Designing a minibinder against an actinomycete response regulator

Target, a response regulator from Actinomycetes (possibly a single domain of it): MTAAVLVLIVEDESVFAQAHAQYVERTAGFEVAAVVRTVQEAMRALRADDTIALVLLDMNLPDAHGLAVLQQLRASGRGCDVIAVTAARDVEVVRQAVTQGVFAYLLKPFTYASFRAKLQHYGEYRGTLEETPGCGAGRRR

Starting binder, 71 residues: NEEEEEEESKIDRYLVRLQLIVMENKDHGLDEALFQEIFNIIFNADEDDEDDEEIQEKLEKLFQKLLAQIQ

The site combined a helical face of the target, bearing V15, F16, A19, Q22, Y23 and R26, with loop residues E13 and K108 to T111. It offered hydrophobic surface interspersed with polar and charged groups. The starting binder met it with two helices: helix 1 reached the loops and the adjoining face, while helix 2 lay along that face. All structures and binding effects here were predicted by a model, and experiments might show otherwise.

Each mutant was built on the best design so far, called the reference, and compared with it. Edits always refer to the binder.

1. The edits were E5->A and Q19->L. Binder E5, in a loop, had no steady contact with the target. Q19, in helix 1, packed against target F16 and P109 and hydrogen-bonded to the backbone of F110. With both edits in place, the binder was predicted to underperform the reference by a wide margin. No reliable pose emerged. Leucine cannot make glutamine's hydrogen bond, which may have mattered in this setting, but the effects of the two edits could not be separated.

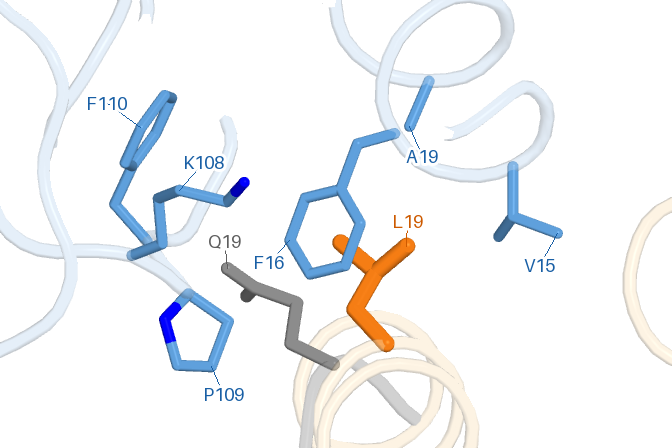
Binder edit Q19->L near target F16, P109 and F110, with the old side chain in gray, the new one in orange and target residues in blue. In every panel, a dashed line is a polar contact in that particular model; a bond that most other predictions lack is treated as absent in the text.

2. Q19->M was paired with Q36->S. Binder Q19 lay against target F16 and P109 and bonded to the F110 backbone, while Q36, in helix 2, hydrogen-bonded to target Q22. Judged against the reference, the mutant's predicted hold on the target was looser. Its placement was uncertain. Methionine lacks the amide and serine has a much shorter reach, so two hydrogen bonds may have been lost with nothing to compensate.

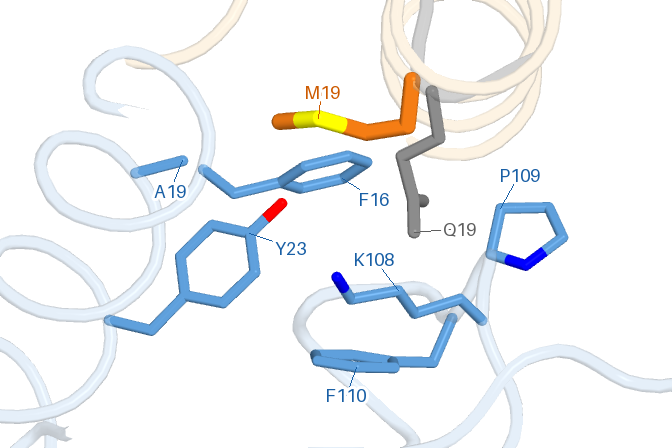
Binder edit Q19->M near target F16, Y23, P109 and F110.

3. This mutant carried L30->M and F39->Y. Binder L30, in a loop, only grazed target V15, whereas F39, in helix 2, packed against target A19, Q22 and Y23. In the model, the pair seemed to diminish affinity sharply. The complex could not be placed with confidence. Tyrosine adds a hydroxyl that needs room and a hydrogen-bonding partner, and this patch may have offered neither, although L30->M could also have contributed.

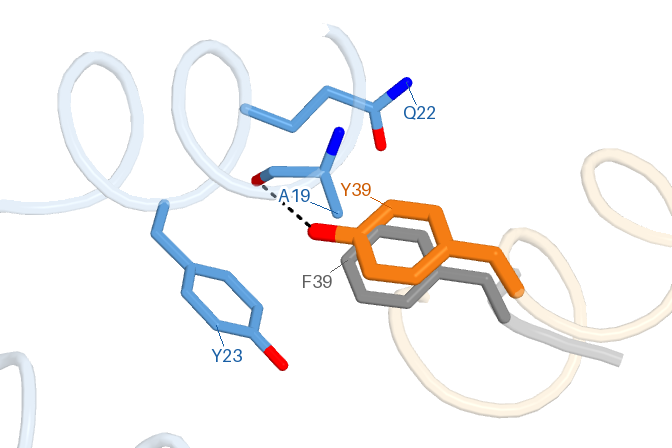
Binder edit F39->Y near target A19, Q22 and Y23.

4. E32->K and F35->I both fell in helix 2. Binder E32 hydrogen-bonded to target S14 and, like F35, rested against target V15. Following these edits, the binder was predicted to bind more weakly. There was no dependable pose to inspect. Isoleucine kept position 35 hydrophobic, while lysine reversed the charge at 32 and could not accept a hydrogen bond. The reversal was a plausible cause, but it was not tested alone.

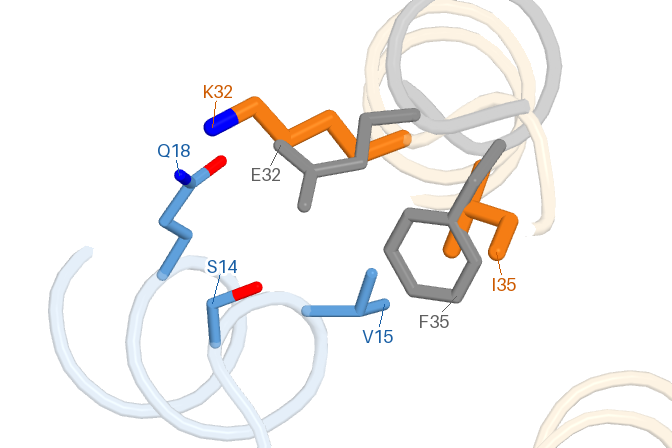
Binder edits E32->K and F35->I near target S14, V15 and Q18.

5. F39->Y came with N44->M. Binder F39 sat on target A19, Q22 and Y23, and N44, also in helix 2, hydrogen-bonded to target R26. Taken as a whole, this mutant was expected to bind much less tightly than the reference. It settled into no clear pose. Methionine is a poor partner for arginine, and tyrosine at 39 had now appeared in two large setbacks, suggesting that a bigger, more polar ring did not suit the position.

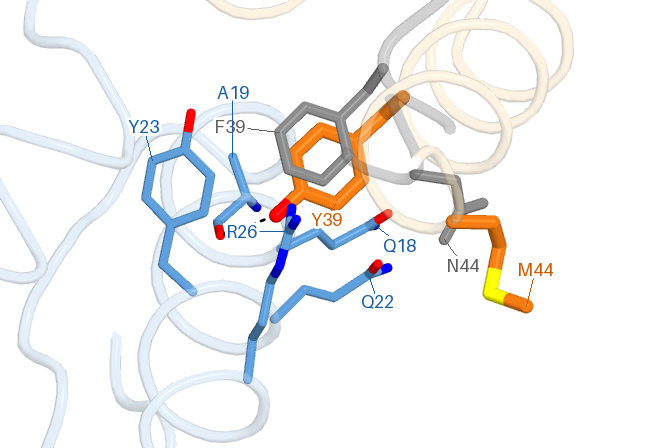
Binder edits F39->Y and N44->M near target A19, Q22, Y23 and R26.

6. The edits were L20->Q and V22->E, both in helix 1. Binder L20 touched target P109, and V22 packed against target E13, V15 and F16. With these in place, the binder fell far below the reference in predicted binding. The model gave no trustworthy arrangement. Glutamate would have brought a negative charge beside target E13 and a hydrophobic patch, a likely penalty, though the share due to L20->Q was unknown.

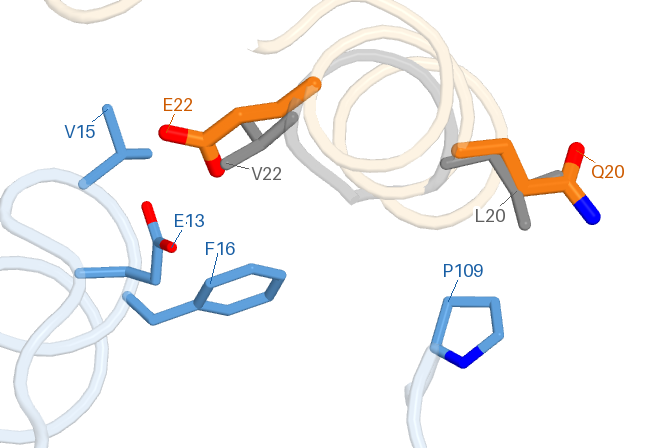
Binder edits V22->E and L20->Q near target E13, V15, F16 and P109.

7. L20->Y was combined with F43->I. Binder L20 lay on target P109. F43, in helix 2, packed against target Q22, Y23 and R26, and its backbone hydrogen-bonded to R26. Judged against the reference, the computed hold was far looser. The pose was again unresolved. Isoleucine may have covered too little of the surface that the flat phenyl ring had spanned, or tyrosine may have been too bulky beside the proline.

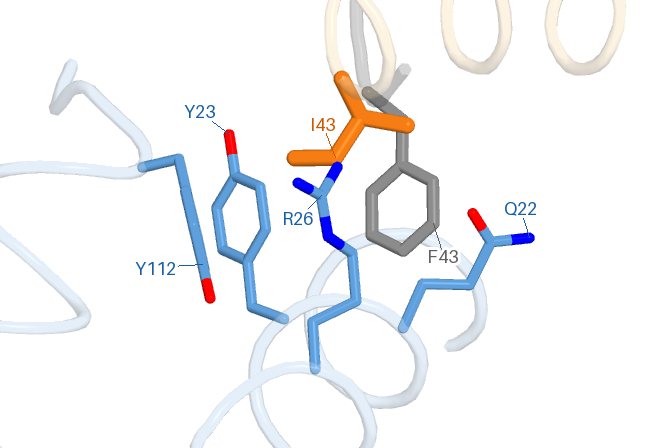
Binder edit F43->I near target Q22, Y23, R26 and Y112.

8. Q19->L was paired with F39->L. Binder Q19 contacted target F16, P109 and the F110 backbone, and F39 contacted target A19, Q22 and Y23. Together the edits seemed to enhance predicted affinity, and the mutant became the reference. The pose shifted. Binder L19 now packed against target V15, F16, A19 and P109, and L39 against target V15 and Q18. Binder L15 traded target T111 for A19, binder V16 moved from target P109 to T111, binder L18 reached target V15, and binder E32 lost its bond to target S14. Since Q19->L had also been in mutant 1, its value apparently depended on context. The smaller residue at 39 may have let the helices reseat so that L19 could fill a hydrophobic hollow.

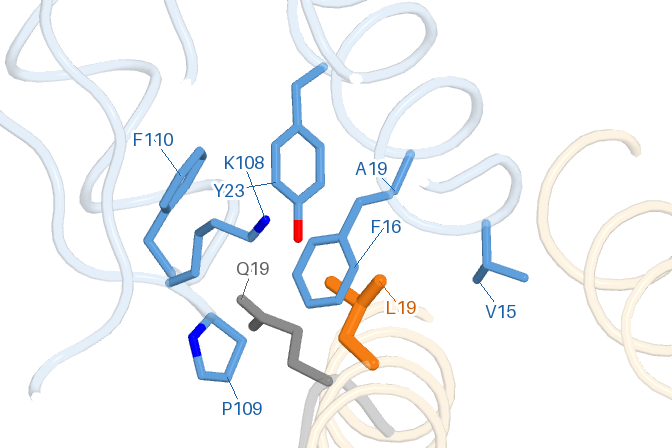
Binder edit Q19->L near target V15, F16, A19, P109 and F110.

9. The edits were G29->N and F35->I. Binder G29, in a loop, had no lasting target contact, and F35 packed against target V15. Following the edits, the binder was predicted to bind more strongly, and both were carried into the new reference. N29 stayed clear of the target, and I35 still met V15. Binder V16 regained target P109, while binder L18 lost target V15 and binder V22 lost target F16. These exchanges did not clearly explain the gain. F35->I had also appeared in mutant 4, but with a different partner and before the pose shifted.

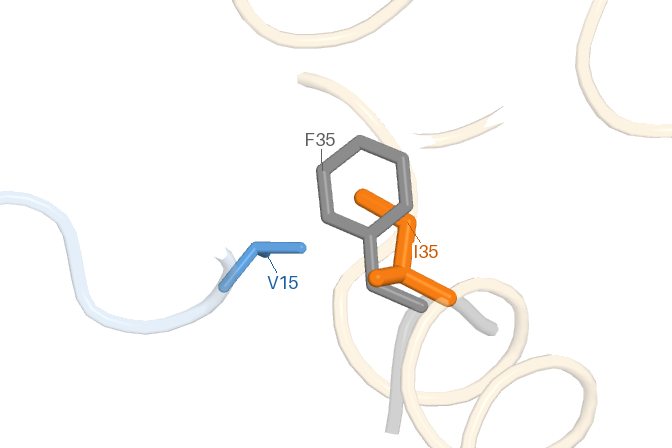
Binder edit F35->I beside target V15.

10. V16->A came with Q36->Y. Binder V16, in helix 1, packed against target P109 and T111, and Q36 now hydrogen-bonded to target Q18. Taken as a whole, the mutant was expected to bind far less tightly than the reference. No convincing pose was found. Alanine may have left a gap against the target loop, and tyrosine may have been too large to reproduce the glutamine's bond.

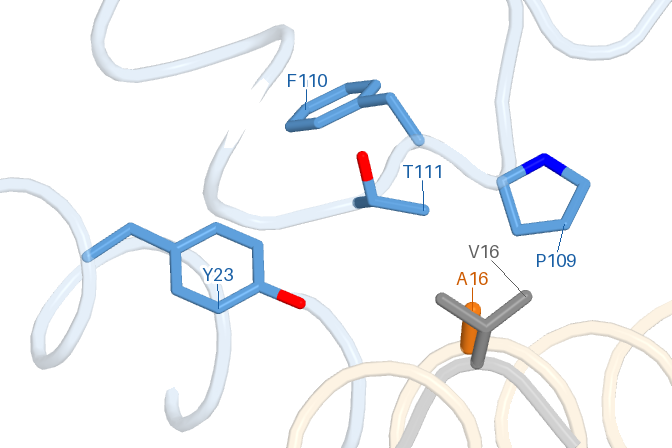
Binder edit V16->A near target Y23, P109, F110 and T111.

11. D52->I and L67->E lay in helix 3 of the binder, where neither original residue made steady contact with the target. With both in place, the binder was predicted to outperform the reference, and it took over that role. The new side chains also stayed off the target. Binder L18 recovered target V15 and binder V22 recovered target F16, while binder V16 lost target P109. The benefit was presumably indirect, perhaps through how helix 3 supported the other two, but the contacts did not establish this.

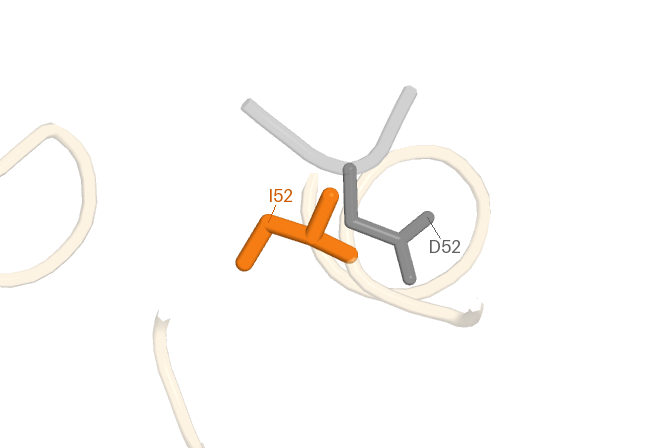
Binder edit D52->I, with no target residue close enough to be drawn.

12. This mutant carried V16->I and L18->F in helix 1. Binder V16 touched target T111, and L18 touched target V15. Judged against the reference, its predicted hold was much looser. I16 reached target P109, F110 and T111, and F18 remained on target V15, but binder V22 lost target F16. Broader contact at one position was evidently not enough. The bulky ring at 18 may have disturbed the seating of the helix.

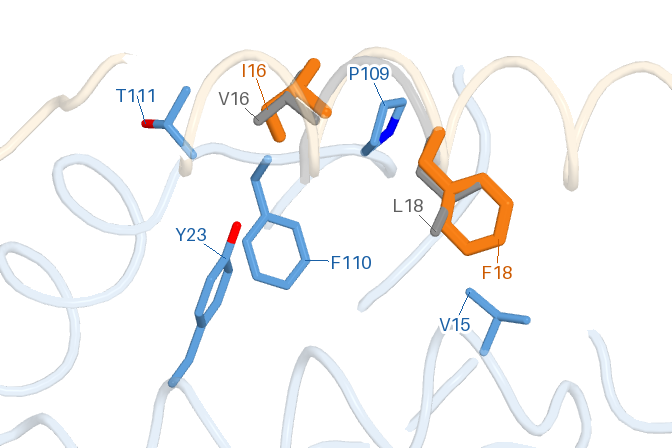
Binder edits V16->I and L18->F near target V15, P109, F110 and T111.

13. V22->A was combined with F43->W. Binder V22 packed against target E13, V15 and F16, and F43 against target Q18, A19 and Q22. The pair seemed to diminish computed affinity greatly. Binder A22 only brushed target V15 and F16, and W43 kept target Q18 and Q22 but lost A19. Alanine was probably too short to cover its patch, and the larger indole may have fitted less closely than phenylalanine. Either could have driven the decline.

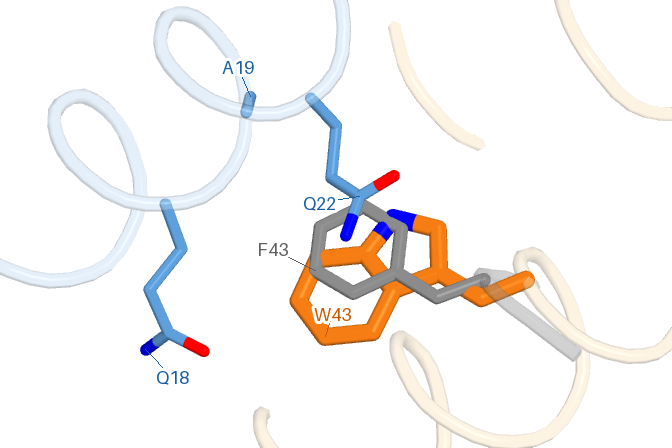
Binder edit F43->W near target Q18, A19 and Q22.

14. The edits were E6->D and L20->S. Binder E6, in a loop, had no steady target contact, and L20 packed against target P109. Following the edits, the binder was predicted to bind about as strongly as before, so the reference stayed. D6 remained off the target, S20 scarcely reached P109, and binder E8 gained a salt bridge to target R26. Either the packing at 20 mattered little in this pose or the new salt bridge offset its loss.

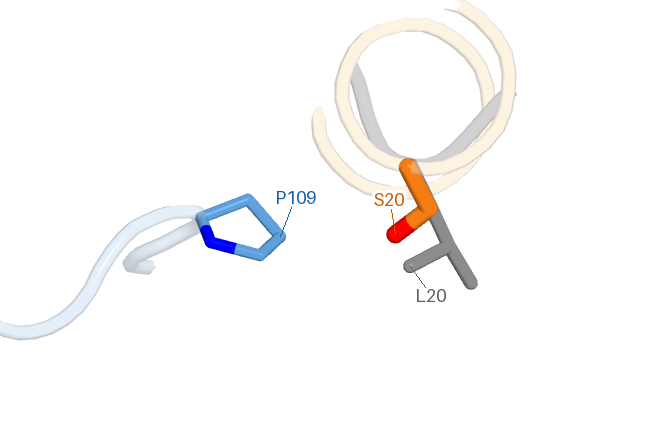
Binder edit L20->S beside target P109.

15. L15->M came with V16->I. Binder L15, in helix 1, lay against target A19 and Y23, and V16 against target T111. Taken as a whole, this mutant might well bind as tightly as the reference, according to the model, and it was not adopted. M15 preserved both contacts, and I16 spread over target P109, F110 and T111. Both positions appeared to accept a similar hydrophobic residue. That made L18->F the likelier culprit in mutant 12, though it was never tested alone.

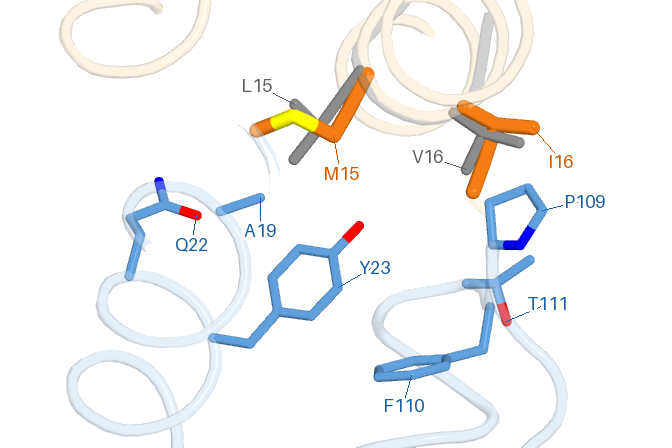
Binder edits V16->I and L15->M near target A19, Y23, P109, F110 and T111.

16. D12->E was paired with K26->R. Binder D12, in helix 1, formed a salt bridge with target R26, while the binder's own K26, in a loop, made no steady contact. With these edits in place, the binder was predicted to underperform the reference badly. E12 kept the salt bridge and added packing on target Y112, the new arginine stayed off the target, and binder L18 lost target V15. The longer acid may have nudged helix 1, but the contacts hardly explained so large a drop.

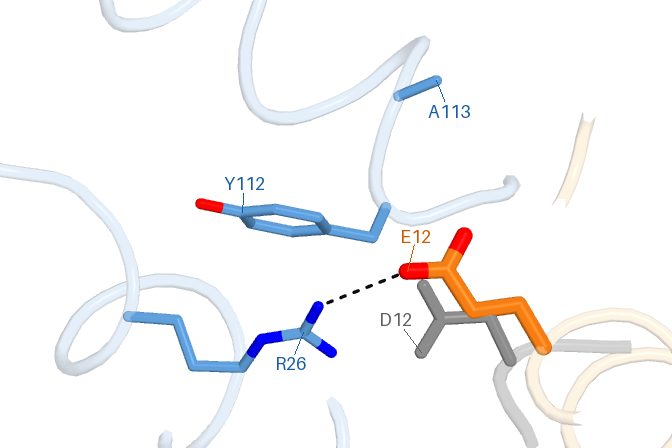
Binder edit D12->E near target R26, Y112 and A113.

17. The edits were E8->R and V22->K. Binder E8, in a loop, touched target T111, and V22 packed against target E13, V15 and F16. Judged against the reference, the predicted hold was neither appreciably firmer nor looser, and the edits were not kept. K22 retained target E13 and V15, lost F16, and formed a salt bridge with E13. Binder M23 gained target A87, while binder R8 lay against target R26, bringing like charges together. A favorable charge pair may have been cancelled by an unfavorable one.

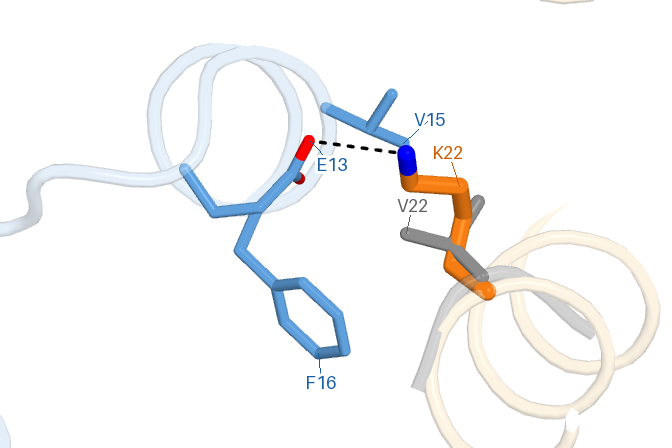
Binder edit V22->K near target E13, V15 and F16.

18. E8->N was combined with D12->W. Binder E8 rested on target T111, and D12 paired with target R26. The edits seemed to diminish predicted affinity severely. N8 made only a glancing contact with R26, and W12 packed against target Q22, Y23, R26 and Y112, while binder V22 lost target F16. Two acids near the arginine were gone, and the added aromatic packing apparently did not compensate. Together with mutant 16, this hinted that position 12 needed a short side chain as well as a negative charge.

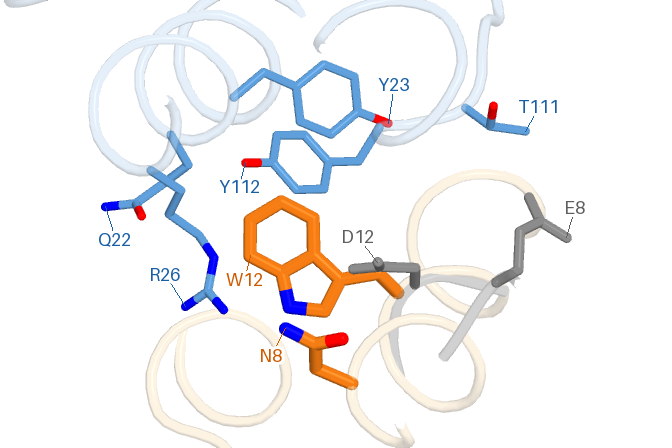
Binder edits D12->W and E8->N near target Q22, Y23, R26, T111 and Y112.

The best design overall was mutant 11, carrying Q19->L, G29->N, F35->I, F39->L, D52->I and L67->E. It was predicted to bind far better than the starting design, with a confidently modelled interface.

Final sequence: NEEEEEEESKIDRYLVRLLLIVMENKDHNLDEALIQEILNIIFNADEDDEDIEEIQEKLEKLFQKLEAQIQ

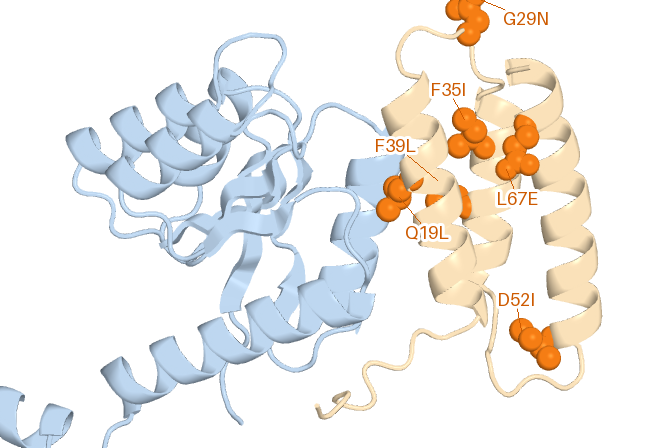
The whole final complex, with the target in pale blue, the binder in pale orange and side chains that differ from the start as orange spheres.

The predictions favored a binder that covered target V15, F16, A19 and P109 with medium-sized aliphatic side chains. Binder L19 sat at the center, supported by L18, V22, M23, I35 and L39, and leucine at 19 succeeded only alongside leucine at 39. Around this core, the favored designs had leucine or methionine at 15 against target A19 and Y23, valine or isoleucine at 16 against the T111 loop, and phenylalanine at 43 over target Q18, A19 and Q22. At the polar edges they kept binder D12 paired with target R26 and binder Q36 bonded to target Q18. Serine at 20 and lysine at 22 appeared tolerable.

Because every edit came with a partner, the cautions were inferences. The predictions disfavored mutants with larger rings at 18, 36 or 39, alanine at 16 or 22, an acid at 22 beside target E13, a longer side chain at 12, or isoleucine or tryptophan in place of F43. They favored close-fitting side chains over sheer bulk at this site.